Designing a minibinder for a DinB-like protein from Leptonema illini

This site on the Leptonema illini DinB-like domain-containing protein poses a problem of mixed charge. An acidic patch, several basic and aromatic side chains, and a loop rich in glycine and alanine all face the binder. A 69-residue minibinder must fit them together while making up for the water that polar groups lose on burial.

Target sequence: MSAKPEISAFLALSHSDLTGAYTSGISKIHPGLADLTEEKADRTFEGAAGAWSCRMLLGHLLDAEMAFVHRMRRAVAEERPAFTVWQEDDFIDKGLYRSASIDETMQALRSLRNWTGSWLKSLAGEEFSRVGLHPQRGEQTVHTILSYCTWHLEHHAHFLDEKMKRLI

Starting binder: MTEAERLKKELYGIFRALIKALMRKGIIDPDDYSTDEGYADLAEIMEDMSVEELKALKAELEAALKKYQ

Predicted complex (target, then binder):
Amino acid sequence: MSAKPEISAFLALSHSDLTGAYTSGISKIHPGLADLTEEKADRTFEGAAGAWSCRMLLGHLLDAEMAFVHRMRRAVAEERPAFTVWQEDDFIDKGLYRSASIDETMQALRSLRNWTGSWLKSLAGEEFSRVGLHPQRGEQTVHTILSYCTWHLEHHAHFLDEKMKRLI
Amino acid sequence: MTEAERLKKELYGIFRALIKALMRKGIIDPDDYSTDEGYADLAEIMEDMSVEELKALKAELEAALKKYQ
């Protein structure tokens, strides 16, 4: 049983090492997702695997990625912007992932991380200290936002692995 | 389906609603918690509970839900 990643490990990385972890994190997503039948992609679970189907969880990863990336870019471009949070179950309940292609979702996620990673490598080190305002946690630096974004994918990759064990 | 299995399904529904309410109140941060993992957490808690323990848990979660809705 694989251990879940800890956010503190990412927070402790240098800007450069964190950017590297971000760009390489996509490889933690189980490759077998590409081969799932529609029924298996939509199968829900009980117990240690969590409740969501693989399609739901992967769609959530893409929506979360868009949010985290936008927060980082706003923190750099604006002065202390106020962030929003969102209820992932509203997206699930509204059925936003019901017809989502696994392959298209993976391609979008990979492309967004490649694009964002190139931008992060070009950032001056001082820009990683720019902040935005999270409604619950207060100030978050670009470094902190990137740490959570990187952790978030790997955290959910653990649950994807647990779901895949039950499907293959 | 047994009474225990029926109670567990009810409990997940209540717990999911509670997590959503806590997120709306700003008590839980949706950036680092999800109802996907919340179900796994609840399943672990309930694993060895008797029907009587499940009923007590249901009452507790229902009270919490009323408080935070």

All structures and changes in binding here are computer predictions, not laboratory measurements. Each variant is made from the best design so far, called the parent, and compared with it. Residues belong to the binder unless marked as the target's.

1. Q: What do K20W in helix 1 and P30K in the loop do to the starting design? A: Predicted affinity falls sharply. In the parent, K20 forms salt bridges with target D90 and D93, and P30 rests on target V85. Tryptophan cannot pair those charges, but the variant has no reliable placement, so the cause is uncertain.

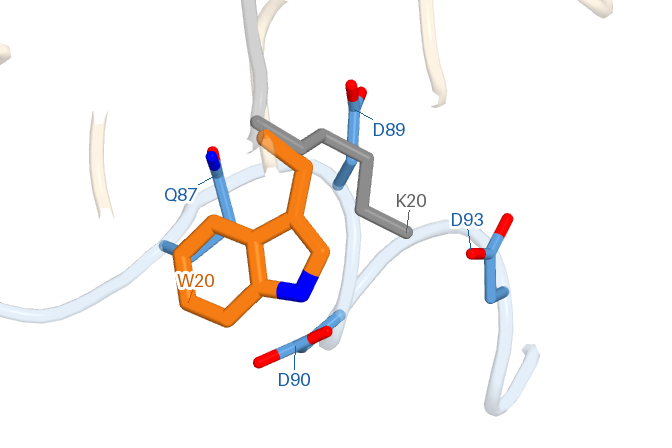
K20W, with the old side chain gray, the new one orange, and target Q87, D89, D90 and D93 blue. Dashes in these pictures mark polar contacts in a single prediction; the text goes by what most predictions agree on, which may be fewer bonds.

2. Q: How does loop substitution D31Q fare with T35Y and Y39R in helix 2? A: Predicted affinity drops steeply. D31 pairs with target R71, T35 hydrogen-bonds to target W52 and D89, and Y39 lies on target G50 and A51. The new contacts cannot be modelled confidently; lost charge and added bulk are both plausible causes.

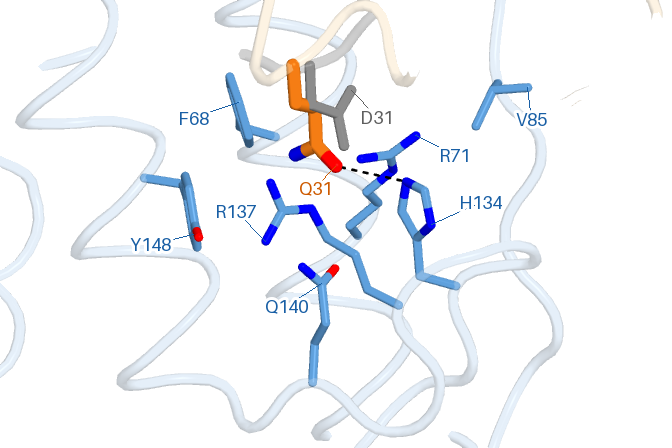
D31Q, shown with target F68, R71, H134 and R137.

3. Q: What follows from P30F with D36L in helix 2? A: There is a large fall in predicted affinity. The parent's D36 bonds to the backbone of target A51 and W52 and pairs with target K163. Leucine's side chain can do neither, which may matter, though the variant's binding position is unresolved.

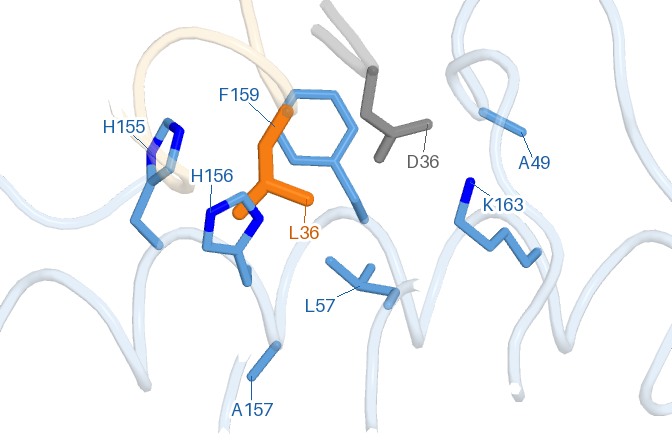
D36L laid onto the parent's pose, with target L57, H156, F159 and K163.

4. Q: What happens with K20R and Y39M? A: Predicted affinity rises, and this variant becomes the parent. Arginine keeps lysine's salt bridges to target D90 and D93, while methionine takes tyrosine's place against target G50 and A51. The partners are unchanged, so they do not explain the gain.

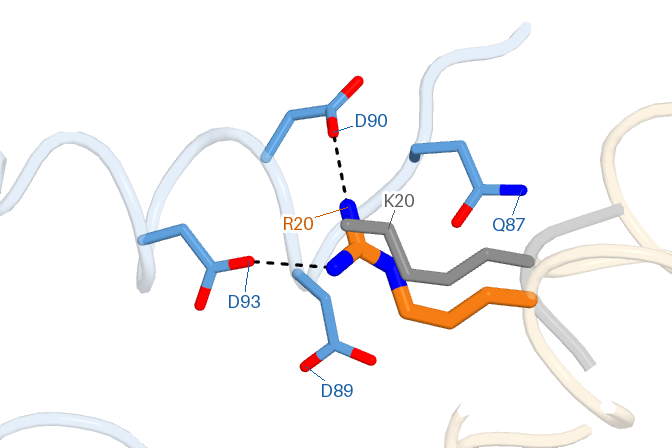
K20R beside target Q87, D89, D90 and D93.

5. Q: How do D31A and T35M compare with the parent? A: Predicted affinity falls a long way. No dependable arrangement emerges, but alanine lacks the carboxylate that meets target R71, and methionine lacks threonine's hydroxyl. As in variant 2, the two positions change together and cannot be judged separately.

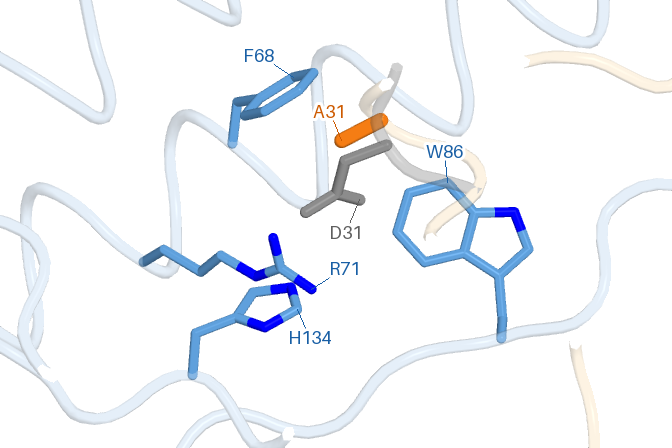
D31A with target F68, R71, W86 and H134.

6. Q: What about R24N in helix 1 and A40H in helix 2? A: Predicted affinity falls. N24 hydrogen-bonds to target Q87 but gives up arginine's salt bridge to target D90. H40 reaches target F159 and bonds to the backbone of target A48, where alanine only packs. Elsewhere, E37 gains target K4 while K9 loses target E46. The lost charge pairs may outweigh the additions.

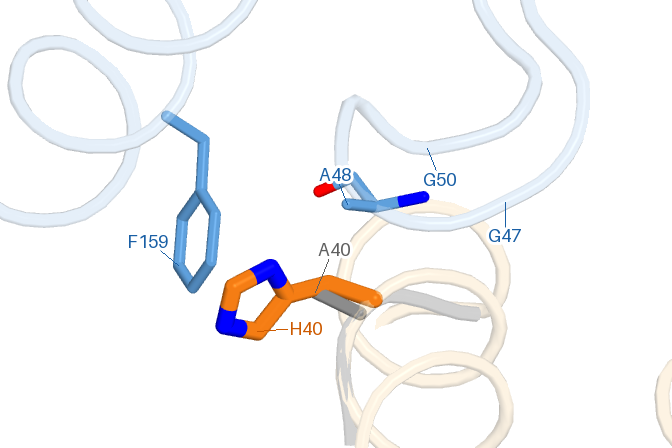
A40H near target G47, A48, G50 and F159.

7. Q: What do D32W and S34Y do in the loop? A: They lower predicted affinity greatly. In the parent, D32 pairs with target R137 and S34 sits against target W52. Large aromatics remove that charge and may crowd the site, although the modelled complex is too uncertain to show this.

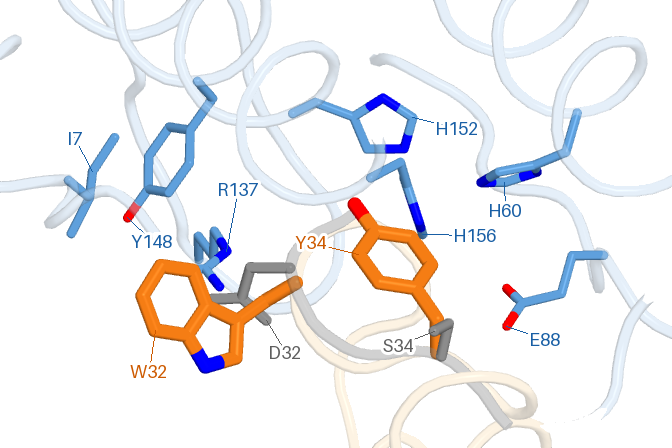
D32W and S34Y with target E88, R137, Y148 and H152.

8. Q: What is the effect of Y12H in helix 1 with D32E? A: Predicted affinity goes up, and both substitutions are carried forward. E32 keeps the salt bridge to target R137, leaves target W151 and adds a hydrogen bond to target Y148. H12 only grazes target E46, losing tyrosine's bond to the backbone of target G47. Glutamate's extra reach may help, but it is not tested alone.

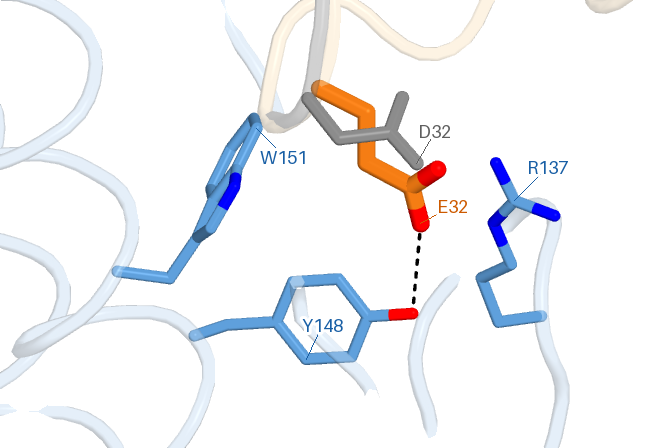
D32E beside target R137, Y148 and W151.

9. Q: How do H12F, D31E and, in helix 2, E37D fare? A: They raise predicted affinity, giving a new parent. F12 lies against target E46 and G47. E31 leaves target F68 but retains target R71 and H134 and adds a salt bridge to target R137. D37 keeps target H155 and F159 and now pairs with target K4. Any of these changes could contribute.

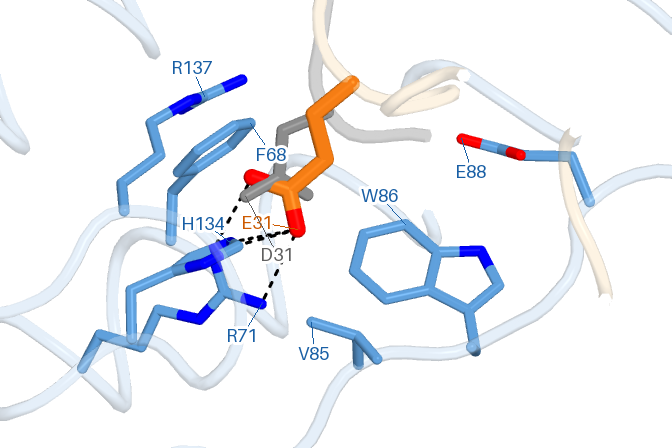
D31E among target F68, R71, H134 and R137.

10. Q: What comes of E32D and D37E? A: Predicted affinity falls sharply. D32 still pairs with target R137 but loses target Y148, and E37 loses its salt bridge to target K4. F12 also lifts off the target's loop. Both substitutions preserve charge, which suggests that side-chain length matters at one or both positions.

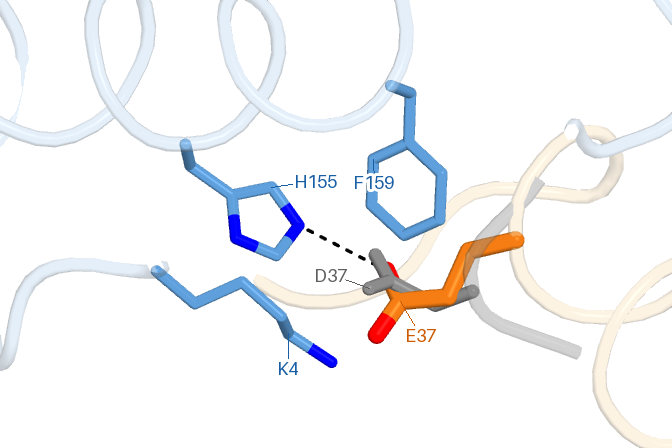
D37E with target K4, H155 and F159.

11. Q: What happens with R24Y, D36L and loop substitution I28F? A: A steep fall in predicted affinity follows. L36 touches target L57 but forfeits the salt bridge to target K163 and the backbone bonds to target A51 and W52. Y24 replaces a salt bridge to target D90 with a hydrogen bond, and position 28 still only brushes target Q136. Extra packing seems a poor exchange for charge pairing.

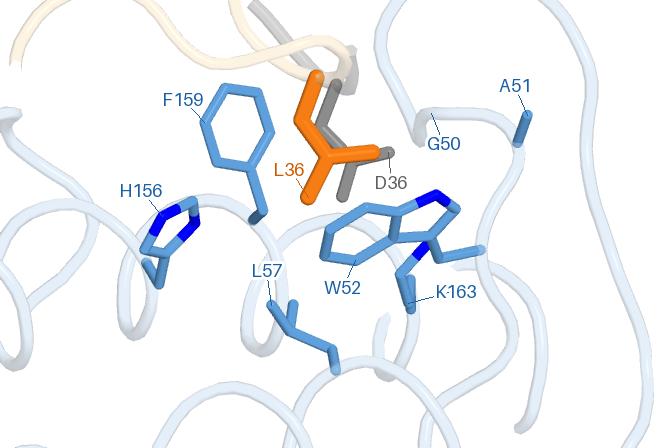
D36L among target A51, W52, L57 and K163.

12. Q: How does helix 2 respond to T35F and D37F? A: Predicted affinity drops far below the parent's. F35 rests on target A51, losing threonine's packing on target W52 and hydrogen bond to target D89. F37 meets target H155, H156 and F159, but without aspartate's bonds to target K4 and H155. Even these aromatic surroundings appear to favor polar partners.

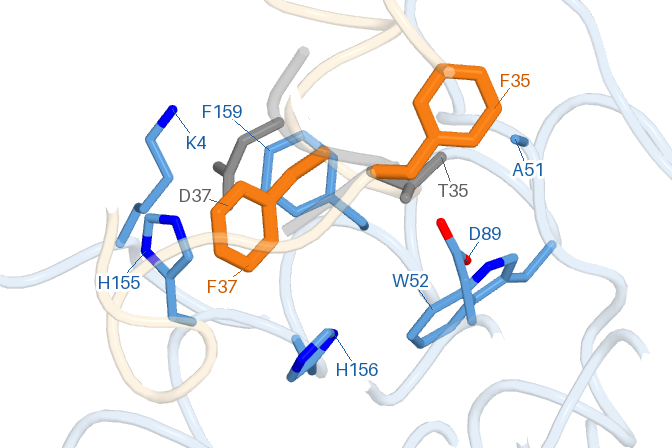
T35F and D37F with target K4, W52, D89, H155 and F159.

13. Q: What do R16M and R24L do on helix 1? A: Predicted affinity falls heavily. The parent's arginines pair with target D89 and D90, respectively. M16 scarcely reaches target A51, and L24 leans on target Q87. With no contact changes elsewhere, losing positive charge opposite the acidic patch is the likely cause.

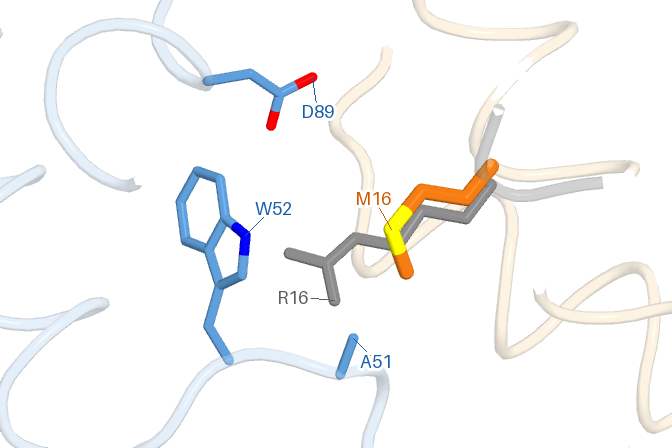
R16M near target A51, W52 and D89.

14. Q: What is the result of F12E, R16Y and D36W? A: Predicted affinity is much lower. The substitutions remove the charges that pair with target D89 and K163, and put an acid where F12 meets target E46. Lost attraction and new repulsion are both possible, but the binder cannot be placed with confidence.

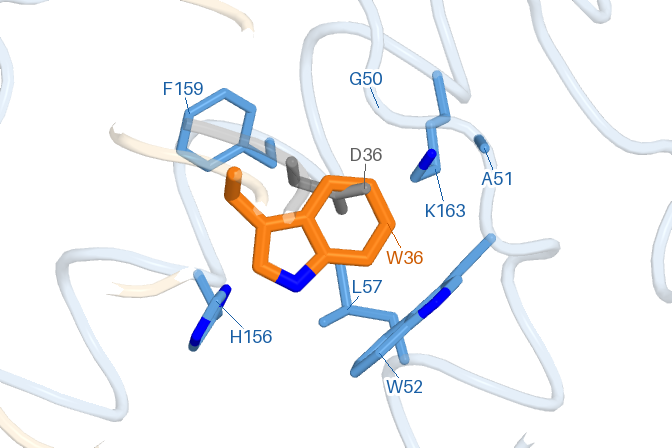
D36W with target G50, W52, F159 and K163.

15. Q: How do E32L and D36N fare with A43L in helix 2? A: They bring a large drop in predicted affinity. L32 touches target Y148 without hydrogen-bonding and loses target R137. N36 keeps the backbone bonds to target A51 and W52 but not the salt bridge to target K163. L43 adds packing on target A48, apparently too little to compensate.

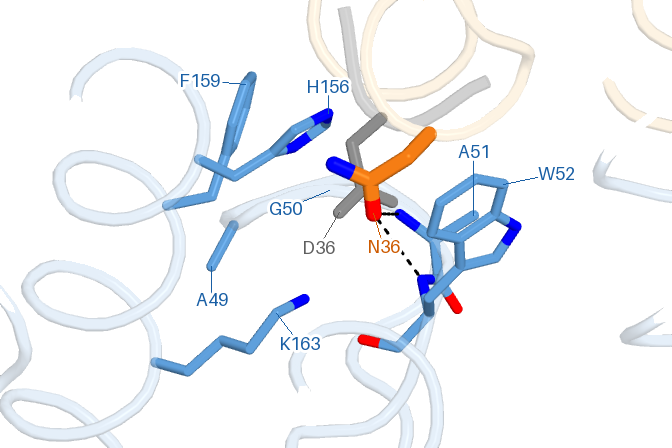
D36N beside target G50, A51, W52 and K163.

16. Q: What about R24Y with loop substitution D29Q? A: Predicted affinity falls steeply. Y24 loses the salt bridge to target D90 and only skims target Q87. Q29 lies against target H134, Q136 and R137, but lacks aspartate's charge pairing with the last. Neutral contact again seems unable to stand in for charge.

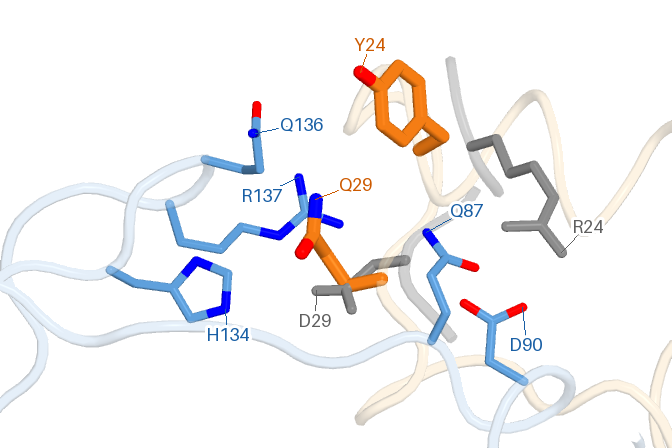
D29Q and R24Y with target Q87, D90, Q136 and R137.

17. Q: What follows from R20K and M39Q? A: The fall in predicted affinity is large. K20 keeps the salt bridge to target D93 but loses the one to target D89. Q39 adds hydrogen bonds to the backbone of target F45 and G50, yet F12 loses its packing and A40 its backbone bond to target G47. The new bonds may come at the expense of the surrounding fit.

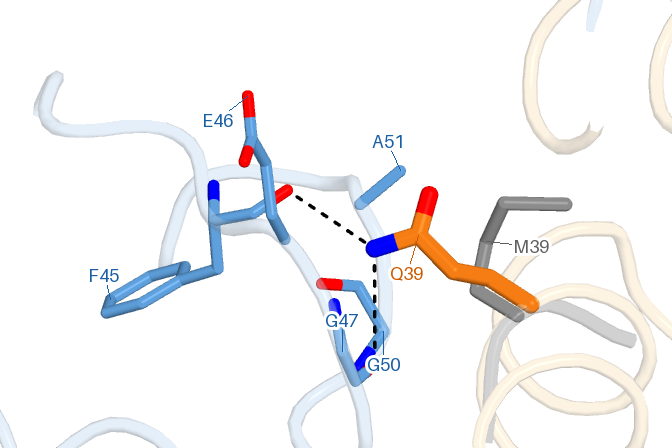
M39Q near target F45, G47, G50 and A51.

18. Q: How do F12Y and D36Q compare with the parent? A: Predicted affinity falls. Y12 covers target E46 and G47 as phenylalanine does. Q36 retains the backbone bonds and touches target H156, but has no salt bridge to target K163; R16 also loses its pairing with target D89. These missing charge pairs are a plausible explanation.

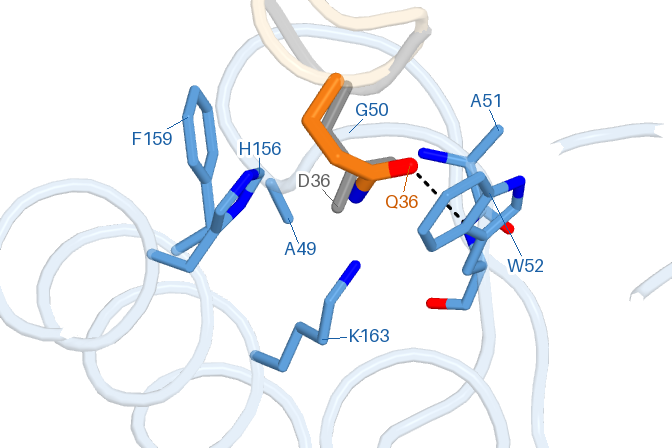
D36Q among target A51, W52, H156 and K163.

19. Q: What happens with M23H in helix 1 and A40K? A: Predicted affinity goes down. H23 makes a backbone hydrogen bond with target Q87, which methionine hardly contacts. K40 still meets target A48 and F159, but alanine's backbone bond to target G47 is gone. Together with variant 6, this suggests that position 40 suits a small residue.

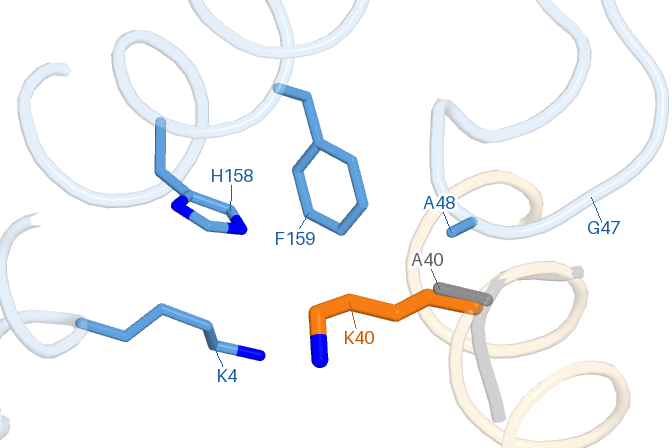
A40K with target K4, G47, A48 and F159.

The best design overall is variant 9, with a confidently modelled interface and predicted affinity far above the start. It carries Y12F, K20R, D31E, D32E, E37D and Y39M.

Final binder: MTEAERLKKELFGIFRALIRALMRKGIIDPEEYSTDDGMADLAEIMEDMSVEELKALKAELEAALKKYQ

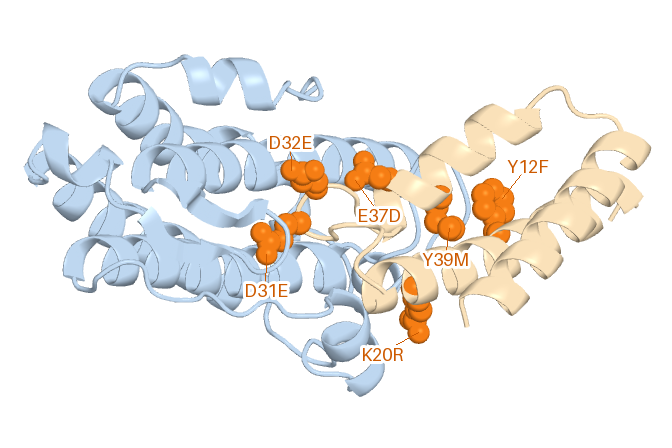
The final complex, with the target pale blue, the binder pale orange, and side chains that differ from the start as orange spheres.

What does this target want? Every variant combines substitutions, so preferences at single positions are inferences. The predictions chiefly favor matched charges. On helix 1, they favor arginines at 16, 20 and 24 facing target D89, D90 and D93, with K9 opposite target E46. In the loop, they favor acids: D29, E31 and E32 gather around target R137, with E31 also reaching target R71 and H134, and E32 bonding to target Y148.

On helix 2, the predictions favor short polar side chains: T35 for target D89, D37 for target K4 and H155, and D36 for target K163 and the backbone of target A51 and W52. Every variant replacing D36 has lower predicted affinity, even when an amide preserves the hydrogen bonds. Against the target's glycine- and alanine-rich loop, the favored design uses nonpolar F12 and M39 and small A40 and A43.

The predictions argue against neutralizing the paired charges, adding bulk at 35 or 40, and treating aspartate and glutamate as interchangeable. The favored combination has the longer acid at 31 and 32 and the shorter one at 37.